# Fitting an antibody to the loops of an ester cyclase

The surface this antibody covers on its target, a bacterial ester cyclase, is mostly loop. A long stretch runs through the middle, flanked by a short loop and the end of the chain, with bits of helix and strand at the edges. The binder is an Fv, made of a heavy chain (HC) and a light chain (LC) variable domain.

Target sequence: MTGTEVSGHDEAEALKSVVRRNTEQVQGQGDFALFEELFADDFVDHTPQPGTTPDKAGVLVLYKRLRGAFPDFRPEIHWQTVDAGIVTTFKTYHGTHLGEFLGIAATGRVIQFETVDAMRVRDGRITDHWGVANLYSVLQQLGQLPNP

Starting design: VH: DVQLQESGPSLVKPSQTLSLTCSVTGDIDPWFNWSWIRKFPGNRLEYMGYVIYGGLTVYNPSLKSRISITRDTSKNQYYLDLNSVTTEDTATYYCANGAGTYWGQGTLVTVSA VL: DIVLTQSPATLSVTPGNSVSLSCRASQSIEKALHWYQQKSHESPRLLIKAASLRDSGIPSRFSGSGSGTDFTLSINSVETEDFGMYFCQQNHNWRPTFGGGTKLEIK

In silico complex, binder last:
């Protein structure tokens, strides 16, 4: 136990911690010095947002876009799982719509939407990302969809 | 920065289709939505419609049977077609992004016989 | 449709004086109200977004206030370049609309 072995639970928690620190401190608090530490230089985004590159620079653009649209941006993690070095995180994003988002001018409305991401972690650094977000719900909350 | 420019005919005959192009250059964010807005004589503004993220279009219901907004994202061009025009469609036509932070210069289109 | 009623239709002012322009919505639009300036032969220019937030590069003499149905654009110490049309616009729902405008002119 002491000094020679780390349990499978401790390894899983270490992987989850890397992703949690990114979500809460980088995205939530704007700690972009930590972003540089947590993301591998050869990182690949397999589901890049439109207008971003599928790399570390592209994620930075997205994170800044979220914080610009929602100055009070707050991620709320609900749960995480780990399998084969991949951390899956289910979370809700919260914010007040005070900047352009999805091309929609600021409305002042409080919104929230669900996201799920999967991030591969190697050697304490995030190397891969897959993700989905409930953006249709955002359009509904902002009143931007016509009634049929 | 982003630059928008409207182009198309300045004179259209009644019953014809009014077709305009919005050309967009600069640091274009594909998350931007694009709108068509017109200003009538007498300074009244009308929001005609827009294309949102992912290509969905939203039209002013008063124009819904006559308006079409399409795009060519490889050229960063956005198109307005307004069918069956009358003299009531005489206006200065603008394209703008959804947040209204970037506007074209506007193009006056006169509908007359 | 959400109707935006702007008043007065015309406002004459001597440069250096302050003015307030009104926009009233036919139903609550919360804070989804934006102000535009349009000078002669120019395109509209966004001044204020979400009732009270100045757009980037807009001078601090412009300010907005209000929520719900009653909104005000204030111009402190009007300058000669401020003359022109002012429009309010709402995006509370999928069908944006404009107010009829207020013409700000030199007295």
């Amino acid at each position: 136990m002491t000094g020679t072995e780390v349990s499978g639970h401790d390894e899983a928690e270490a992987l989850k911690s890397v992703v949690r620190r990114n979500t809460e401190q980088v995205q939530g608090q704007g700690d972009f010095a930590l972003f540089e530490e947590l993301f591998a230089d050869d990182f690949v985004d397999h589901t890049p947002q439109p207008g971003t590159t599928p790399d570390k620079a592209g994620v930075l653009v997205l994170y800044k876009r979220l914080r610009g649209a929602f100055p009070d941006f707050r991620p709320e993690i609900h749960w995480q799982t780990v399998d084969a070095g991949i951390v899956t995180t289910f979370k809700t994003y919260h914010g007040t719509h005070l900047g352009e988002f999805l091309g929609i001018a600021a409305t002042g409305r409080v919104i929230q939407f669900e996201t799920v991401d999967a991030m591969r972690v190697r050697d304490g650094r995030i190397t891969d990302h897959w993700g989905v977000a409930n953006l249709y719900s955002v359009l509904q909350q902002l009143g931007q969809l016509p009634n049929p | 920065d982003v630059q928008l420019q409207e182009s198309g005919p300045s004179l259209v005959k009644p019953s014809q289709t009014l077709s305009l192009t919005c050309s967009v250059t600069g640091d274009i964010d594909p998350w931007f939505n694009w709108s068509w807005i017109r200003k009538f004589p007498g300074n009244r503004l009308e929001y005609m419609g827009y294309v949102i993220y992912g290509g969905l279009t939203v039209y002013n219901p008063s124009l819904k049977s006559r308006i079409s907004i399409t795009r060519d994202t490889s050229k960063n061009q956005y198109y307005l077609d307004l069918n069956s025009v009358t003299t009531e469609d005489t206006a200065t036509y603008y394209c703008a992004n959804g947040a209204g932070t970037y506007w074209g210069q506007g193009t006056l289109v006169t509908v007359s016989a | 449709d959400i109707v935006l009623t702007q008043s007065p239709a015309t406002l004459s002012v001597t440069p250096g004086n302050s003015v307030s322009l009104s926009c009233r919505a036919s139903q609550s639009i919360e804070k989804a109200l934006h102000w535009y300036q349009q000078k002669s032969h120019e395109s509209p220019r966004l001044l204020i977004k979400a009732a009270s937030l100045r757009d980037s590069g807009i001078p601090s003499r412009f300010s907005g206030s209000g929520s719900g149905t009653d909104f005000t654009l204030s111009i402190n110490s009007v300058e000669t370049e401020d003359f022109g049309m002012y429009f309010c616009q709402q995006n509370h729902n999928w069908r944006p609309t404009f107010g009829g405008g207020t013409k700000l002119e030199i007295k």

Every structure and every change in binding here comes from computation, not experiment. Numbering runs sequentially along each chain rather than following an antibody scheme. Binder residues carry HC or LC, and all others belong to the target.

At the start, HC CDR1 lies across the target's Pro50 and Leu102, while the LC follows Ala105 to Arg109 and reaches Gly143 to Pro146. Each candidate is made from the best design so far and compared with it.

## LC CDR3 and HC CDR1

The first candidate changes LC Asn93 to Leu, and the way I see it, that is a large loss for predicted binding. The asparagine only grazes the target's Gly143 and Gln144, yet with leucine the complex cannot be modelled reliably. Such faint contacts don't explain the drop. Perhaps the polar amide helps shape its own loop.

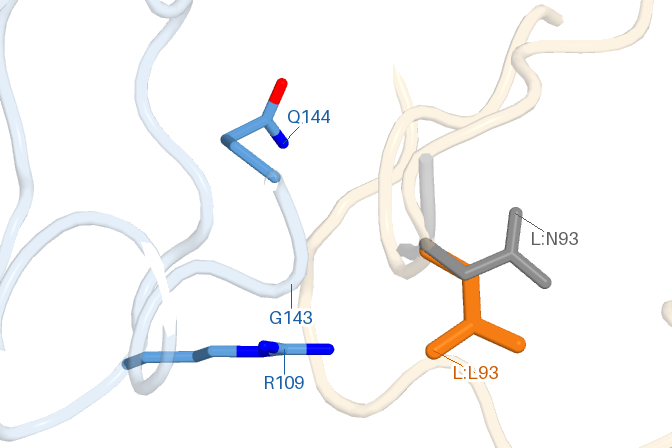
LC Asn93 to Leu near the target's Arg109, Gly143 and Gln144, with the old side chain gray, the new one orange and target residues blue. Here and below, any dashes link polar atoms that lie close in one sampled model; only those that persist from model to model count as bonds in the text.

The predicted affinity of the LC Asn91 to Phe variant comes out about even. Asparagine hydrogen-bonds to the backbone of Ala105, and its own backbone bonds to Gln144. Phenylalanine gives up both and rests against Thr107. Elsewhere, HC Ile52 gains contact with Leu145, while HC Asp29 loses its salt bridge to Arg65. Gains and losses may cancel, and LC Asn91 stays.

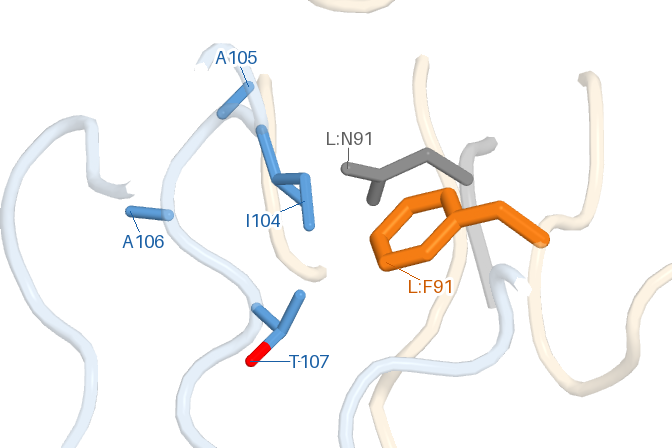
LC Asn91 to Phe beside the target's Ala105, Ala106 and Thr107.

Together, HC Trp31 to Tyr and HC Thr101 to Asp compromise predicted affinity. Tyrosine still meets Pro50 and Leu102 and makes a hydrogen bond to Gln49, but lacks tryptophan's contact with Leu135 and its bond to the Pro50 backbone. Where threonine had no steady partner, aspartate puts a negative charge near the target's Glu100. The smaller ring, the repulsion or both could be responsible, and neither mutation is kept.

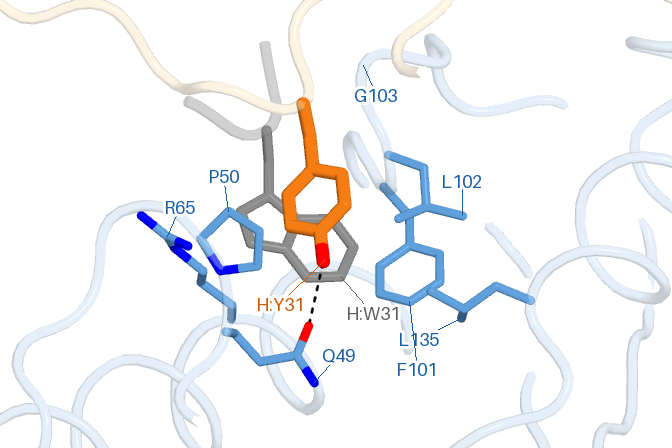
HC Trp31 to Tyr among the target's Gln49, Pro50, Leu102 and Leu135.

The LC Asn93 to Tyr variant is predicted to be a weaker binder than the best design so far. The ring only brushes Gly143, losing asparagine's light touch on Gln144, and HC Trp31 slips away from Leu135. As with leucine, a bulkier, less polar side chain seems to gain little here, so the starting design stands.

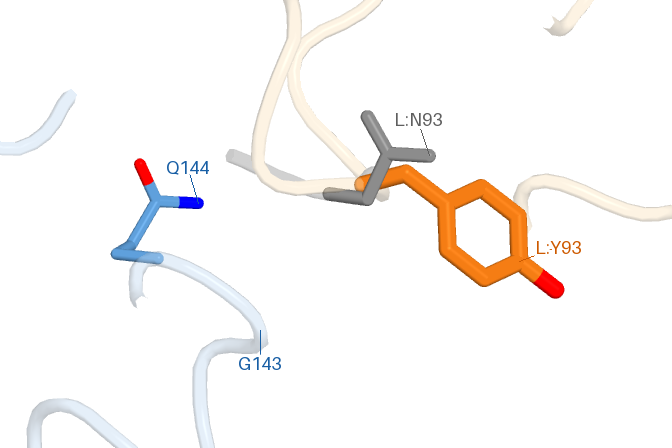
LC Asn93 to Tyr next to the target's Gly143 and Gln144.

## HC CDR2 and its neighbouring loops

Consider HC Gly54 to Phe. Predicted affinity is raised, and this becomes the best design so far. Glycine makes no lasting contact, whereas the phenyl ring reaches Leu139 on a target helix. Covering that greasy side chain plausibly outweighs what is lost nearby: HC Trp31 gives up Leu135 and its bond to Pro50, and HC Tyr53 also leaves Pro50.

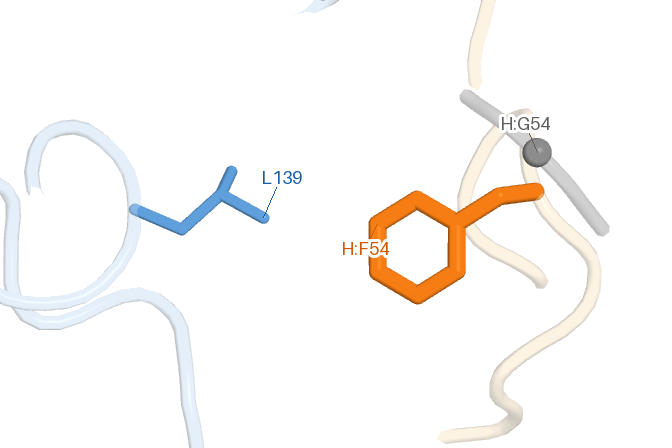
HC Gly54 to Phe with the target's Leu139.

As I read the prediction, LC Ala32 to Gln is a non-event for binding. Alanine nestles against Thr107, the two backbones joined by a hydrogen bond. Glutamine also bonds to that backbone and extends to Arg109. However, HC Val58 loses Pro146, HC Ala99 loses Glu100, and HC Asp29 sits close to Glu100's like charge. The extra reach brings no net benefit, so alanine remains.

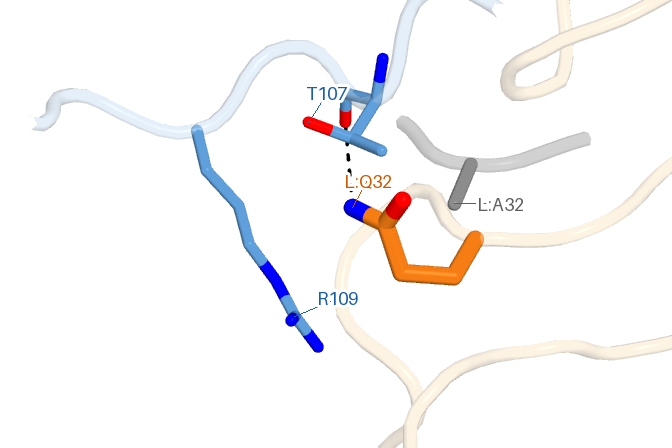
LC Ala32 to Gln beside the target's Thr107 and Arg109.

The computed affinity of the HC Asn33 to Asp variant comes out far behind. Asparagine hydrogen-bonds to the backbone at Leu102 and Gly103, while aspartate yields no trustworthy model of the complex. The two are nearly the same shape, but aspartate is charged and cannot donate hydrogen bonds from its side chain. If it faces backbone carbonyls, attraction would turn into repulsion. Asparagine stays.

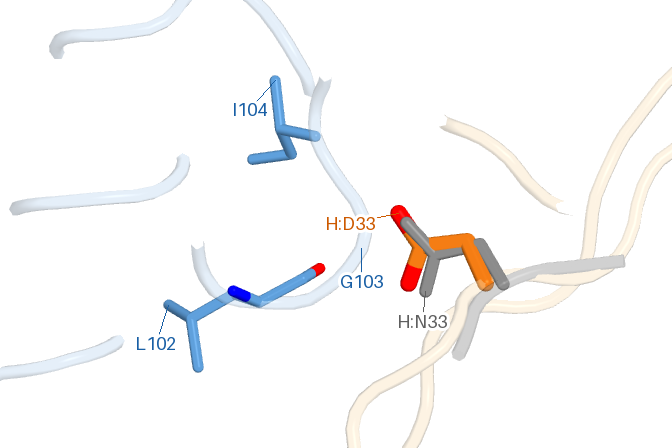
HC Asn33 to Asp against the target's Leu102, Gly103 and Ile104.

The LC Asn93 to Gln mutation spares predicted affinity. Like tyrosine, glutamine only skims Gly143, so target contacts don't account for their different outcomes. Unlike tyrosine and leucine, it keeps an amide, which suggests that this chemistry matters more than exact length. With nothing gained, it is not carried forward.

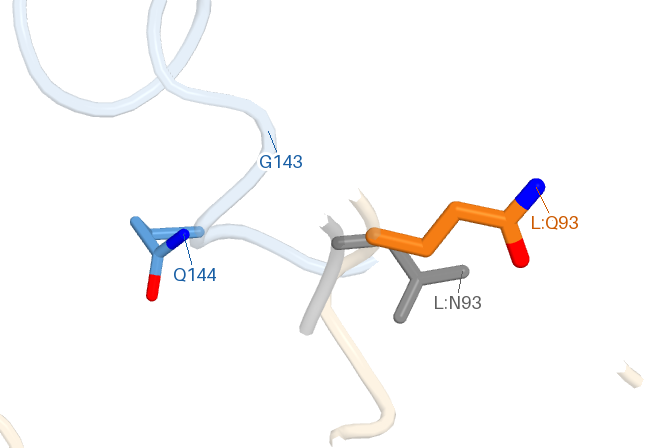
LC Asn93 to Gln near the target's Gly143 and Gln144.

The variant combining HC Phe54 to Val and HC Leu56 to Ile is predicted to bind about the same as the best design so far. Valine falls short of Leu139, and isoleucine grazes Leu145 just as leucine does. The contacts don't explain why losing Leu139 costs nothing here, and the pairing hides each mutation's separate effect. Neither is adopted.

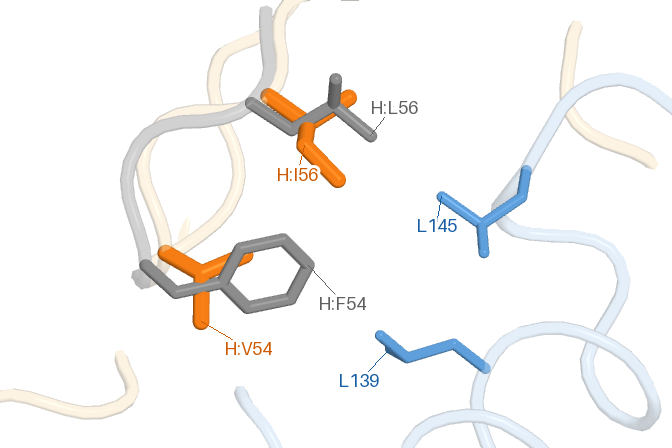
HC Phe54 to Val and HC Leu56 to Ile with the target's Leu139 and Leu145.

Consider LC Ala32 to His. Predicted affinity is sharply lowered, and no dependable binding arrangement emerges to replace alanine's close fit with Thr107. Glutamine was tolerated, so size alone is an unlikely cause. A flexible chain may bend out of the way where a rigid ring cannot. Alanine is retained.

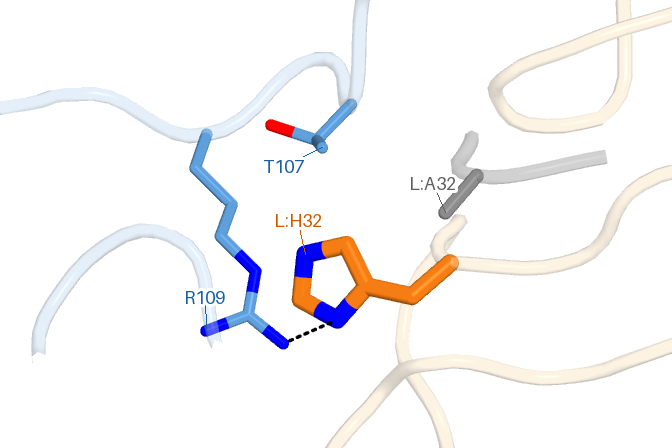
LC Ala32 to His by the target's Thr107 and Arg109.

## The HC loops and LC position 96

To my eye, HC Ile52 to Phe is a gain for predicted binding. Isoleucine makes only glancing contact with Gln144 and Leu145. Phenylalanine settles against Ile104 and Leu139, spanning hydrophobic side chains from the long loop and the helix. A broad nonpolar ring seems well suited to that patch, and it joins HC Phe54 in the best design so far.

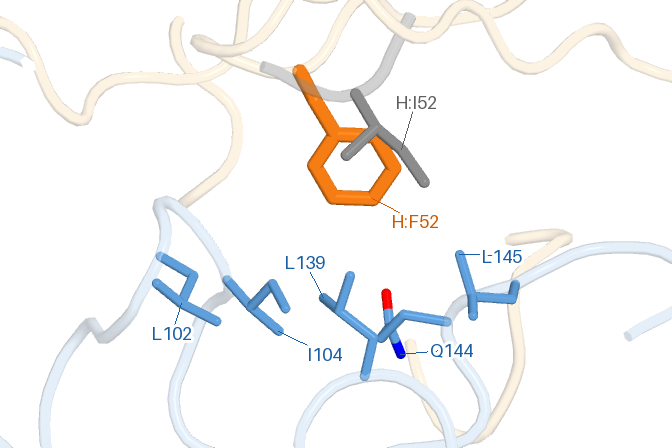
HC Ile52 to Phe among the target's Ile104, Leu139, Gln144 and Leu145.

The predicted affinity of the HC Phe54 to Leu variant comes out behind. Leucine is hydrophobic too, but it doesn't hold phenylalanine's contact with Leu139. Reach may be the issue, though valine lost the same contact without a penalty, in a design that had HC Ile52 and HC Ile56. The ring's value may depend on its neighbours, and it stays.

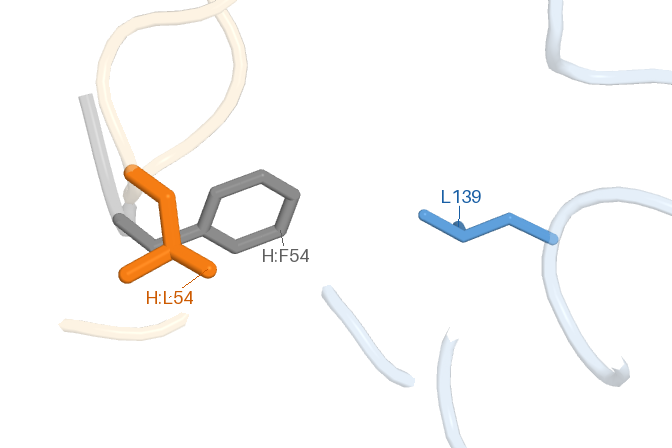
HC Phe54 to Leu facing the target's Leu139.

The pair HC Pro30 to Val and LC Pro96 to Tyr boosts predicted affinity. At HC position 30, proline touches Gly51, while valine covers Pro50 as well. At LC position 96, proline has no steady partner, while tyrosine lies against Gln144 and hydrogen-bonds to it, a natural job for a ring with a hydroxyl. Either mutation could supply the gain, and both enter the best design so far.

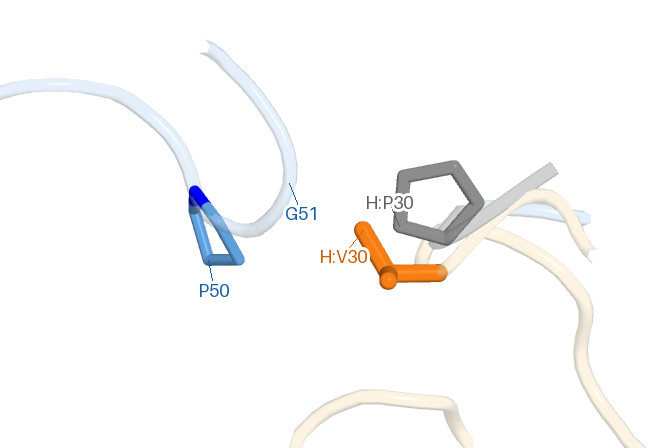
HC Pro30 to Val beside the target's Pro50 and Gly51.

The variant with HC Trp31 to Tyr and LC Tyr96 to Arg is a weaker binder in the prediction. Here tryptophan contacts Gln49, Arg65, Phe101 and Leu102, and bonds to the backbone at Pro50 and Gly103. Its replacement touches only Gly51, and the loop appears to shift: HC Phe32 moves onto Pro50 and Arg65, and HC Asn33 loses its bond to Leu102. Arginine keeps a hydrogen bond to Gln144 but not the ring's snug contact. The blame can't be divided, and both mutations are dropped.

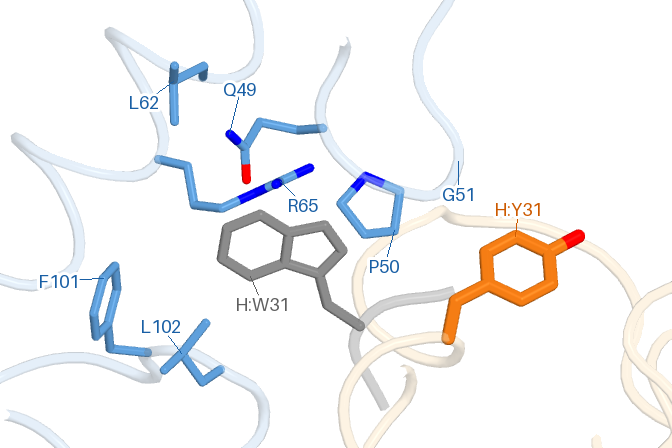
HC Trp31 to Tyr among the target's Gln49, Pro50, Gly51, Arg65, Phe101 and Leu102.

Consider HC Phe52 to Leu together with LC Tyr96 to Val. Predicted affinity is lowered. Leucine leaves Ile104 and Leu139 and merely brushes Leu145, much as the original isoleucine did, while valine loses Gln144. HC Tyr50 gains a bond to the Gln144 backbone, but that apparently can't make up for the smaller side chains. Which matters more is unresolved, and both rings stay.

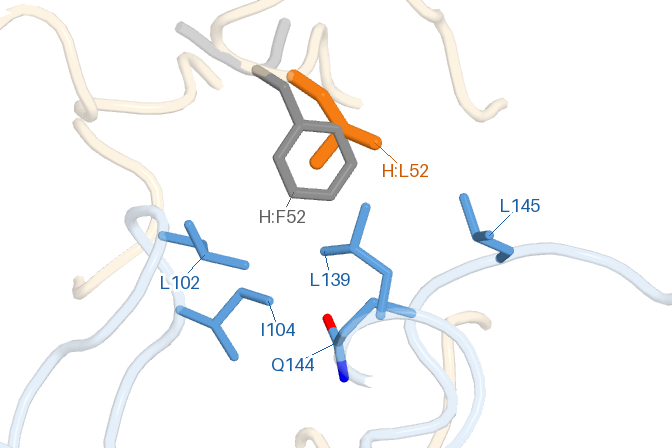
HC Phe52 to Leu near the target's Ile104, Leu139 and Leu145.

## LC CDR3 along the long loop

The way I see it, LC Asn91 to Ser is a loss for predicted binding. The backbone bond to Gln144 survives, but the bond to the Ala105 backbone disappears. Serine is probably too short to make it and, unlike phenylalanine, offers no new contact in exchange. Asparagine is kept.

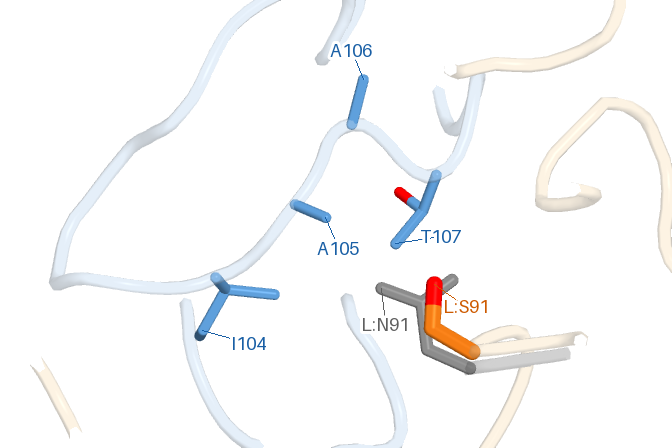
LC Asn91 to Ser beside the target's Ala105, Ala106 and Thr107.

The modelled affinity of the LC Asn91 to Tyr variant comes out behind. Tyrosine lies along Ala105, Ala106 and Thr107, trading the bond to Ala105 for one to the Ala106 backbone. Meanwhile, HC Trp31 and LC Ala32 lose their backbone bonds to Gly103 and Thr107, and HC Ala99 loses Ala105. The ring may pry its neighbours away, although phenylalanine broke even in an earlier design, so bulk is not the whole story.

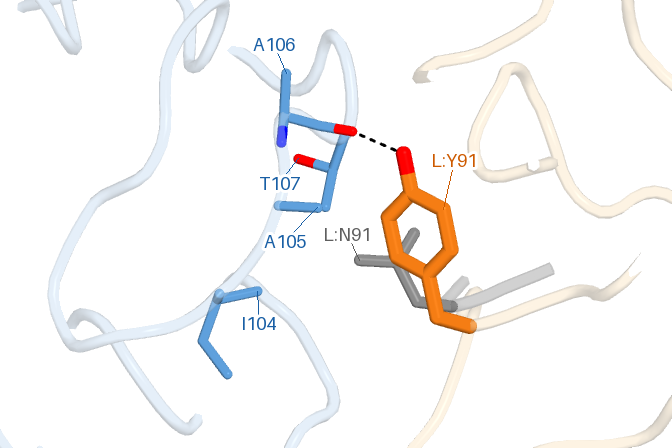
LC Asn91 to Tyr along the target's Ala105, Ala106 and Thr107.

## The whole interface

The best design overall carries HC Pro30 to Val, HC Ile52 to Phe, HC Gly54 to Phe and LC Pro96 to Tyr. It is predicted to bind far better than the starting design, with a confidently modelled interface.

Final design: VH: DVQLQESGPSLVKPSQTLSLTCSVTGDIDVWFNWSWIRKFPGNRLEYMGYVFYFGLTVYNPSLKSRISITRDTSKNQYYLDLNSVTTEDTATYYCANGAGTYWGQGTLVTVSA VL: DIVLTQSPATLSVTPGNSVSLSCRASQSIEKALHWYQQKSHESPRLLIKAASLRDSGIPSRFSGSGSGTDFTLSINSVETEDFGMYFCQQNHNWRYTFGGGTKLEIK

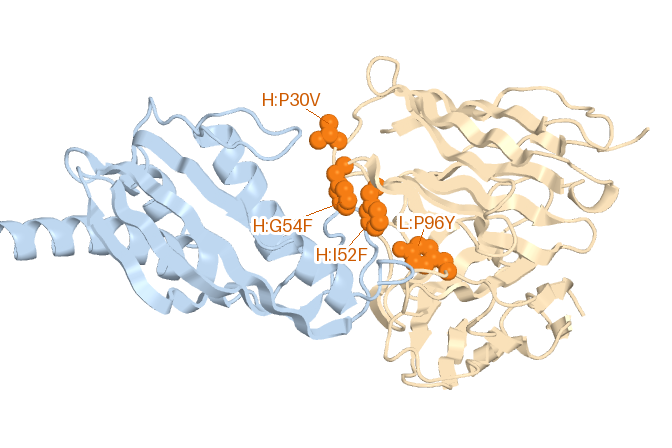
The final complex, with the target pale blue, the binder pale orange and the side chains that differ from the start as orange spheres.

For this target, the predictions favor a binder that hydrogen-bonds to the long loop's backbone and covers the hydrophobic side chains around it. That means asparagine at HC 33 for Leu102 and Gly103, asparagine at LC 91 for Ala105, and alanine or flexible glutamine at LC 32 for Thr107. Phenylalanine suits HC 52, over Ile104 and Leu139, and HC 54, beside Leu139. HC Val30 and LC Tyr96 are favored as a pair, and HC Trp31 looks worth keeping, though it was never changed alone. LC 93 prefers an amide despite making little contact.

Around that core, the final model has salt bridges from HC Asp29 to Arg65 and from LC Glu30 to Arg109, with LC Trp94 covering Gln144 to Pro146, though none of these positions was varied. The predictions argue most strongly against aspartate at HC 33, histidine at LC 32 and leucine at LC 93. They also discourage tyrosine at LC 91 or 93, serine at LC 91, leucine at HC 54 and, more tentatively, added negative charge near the target's Glu100.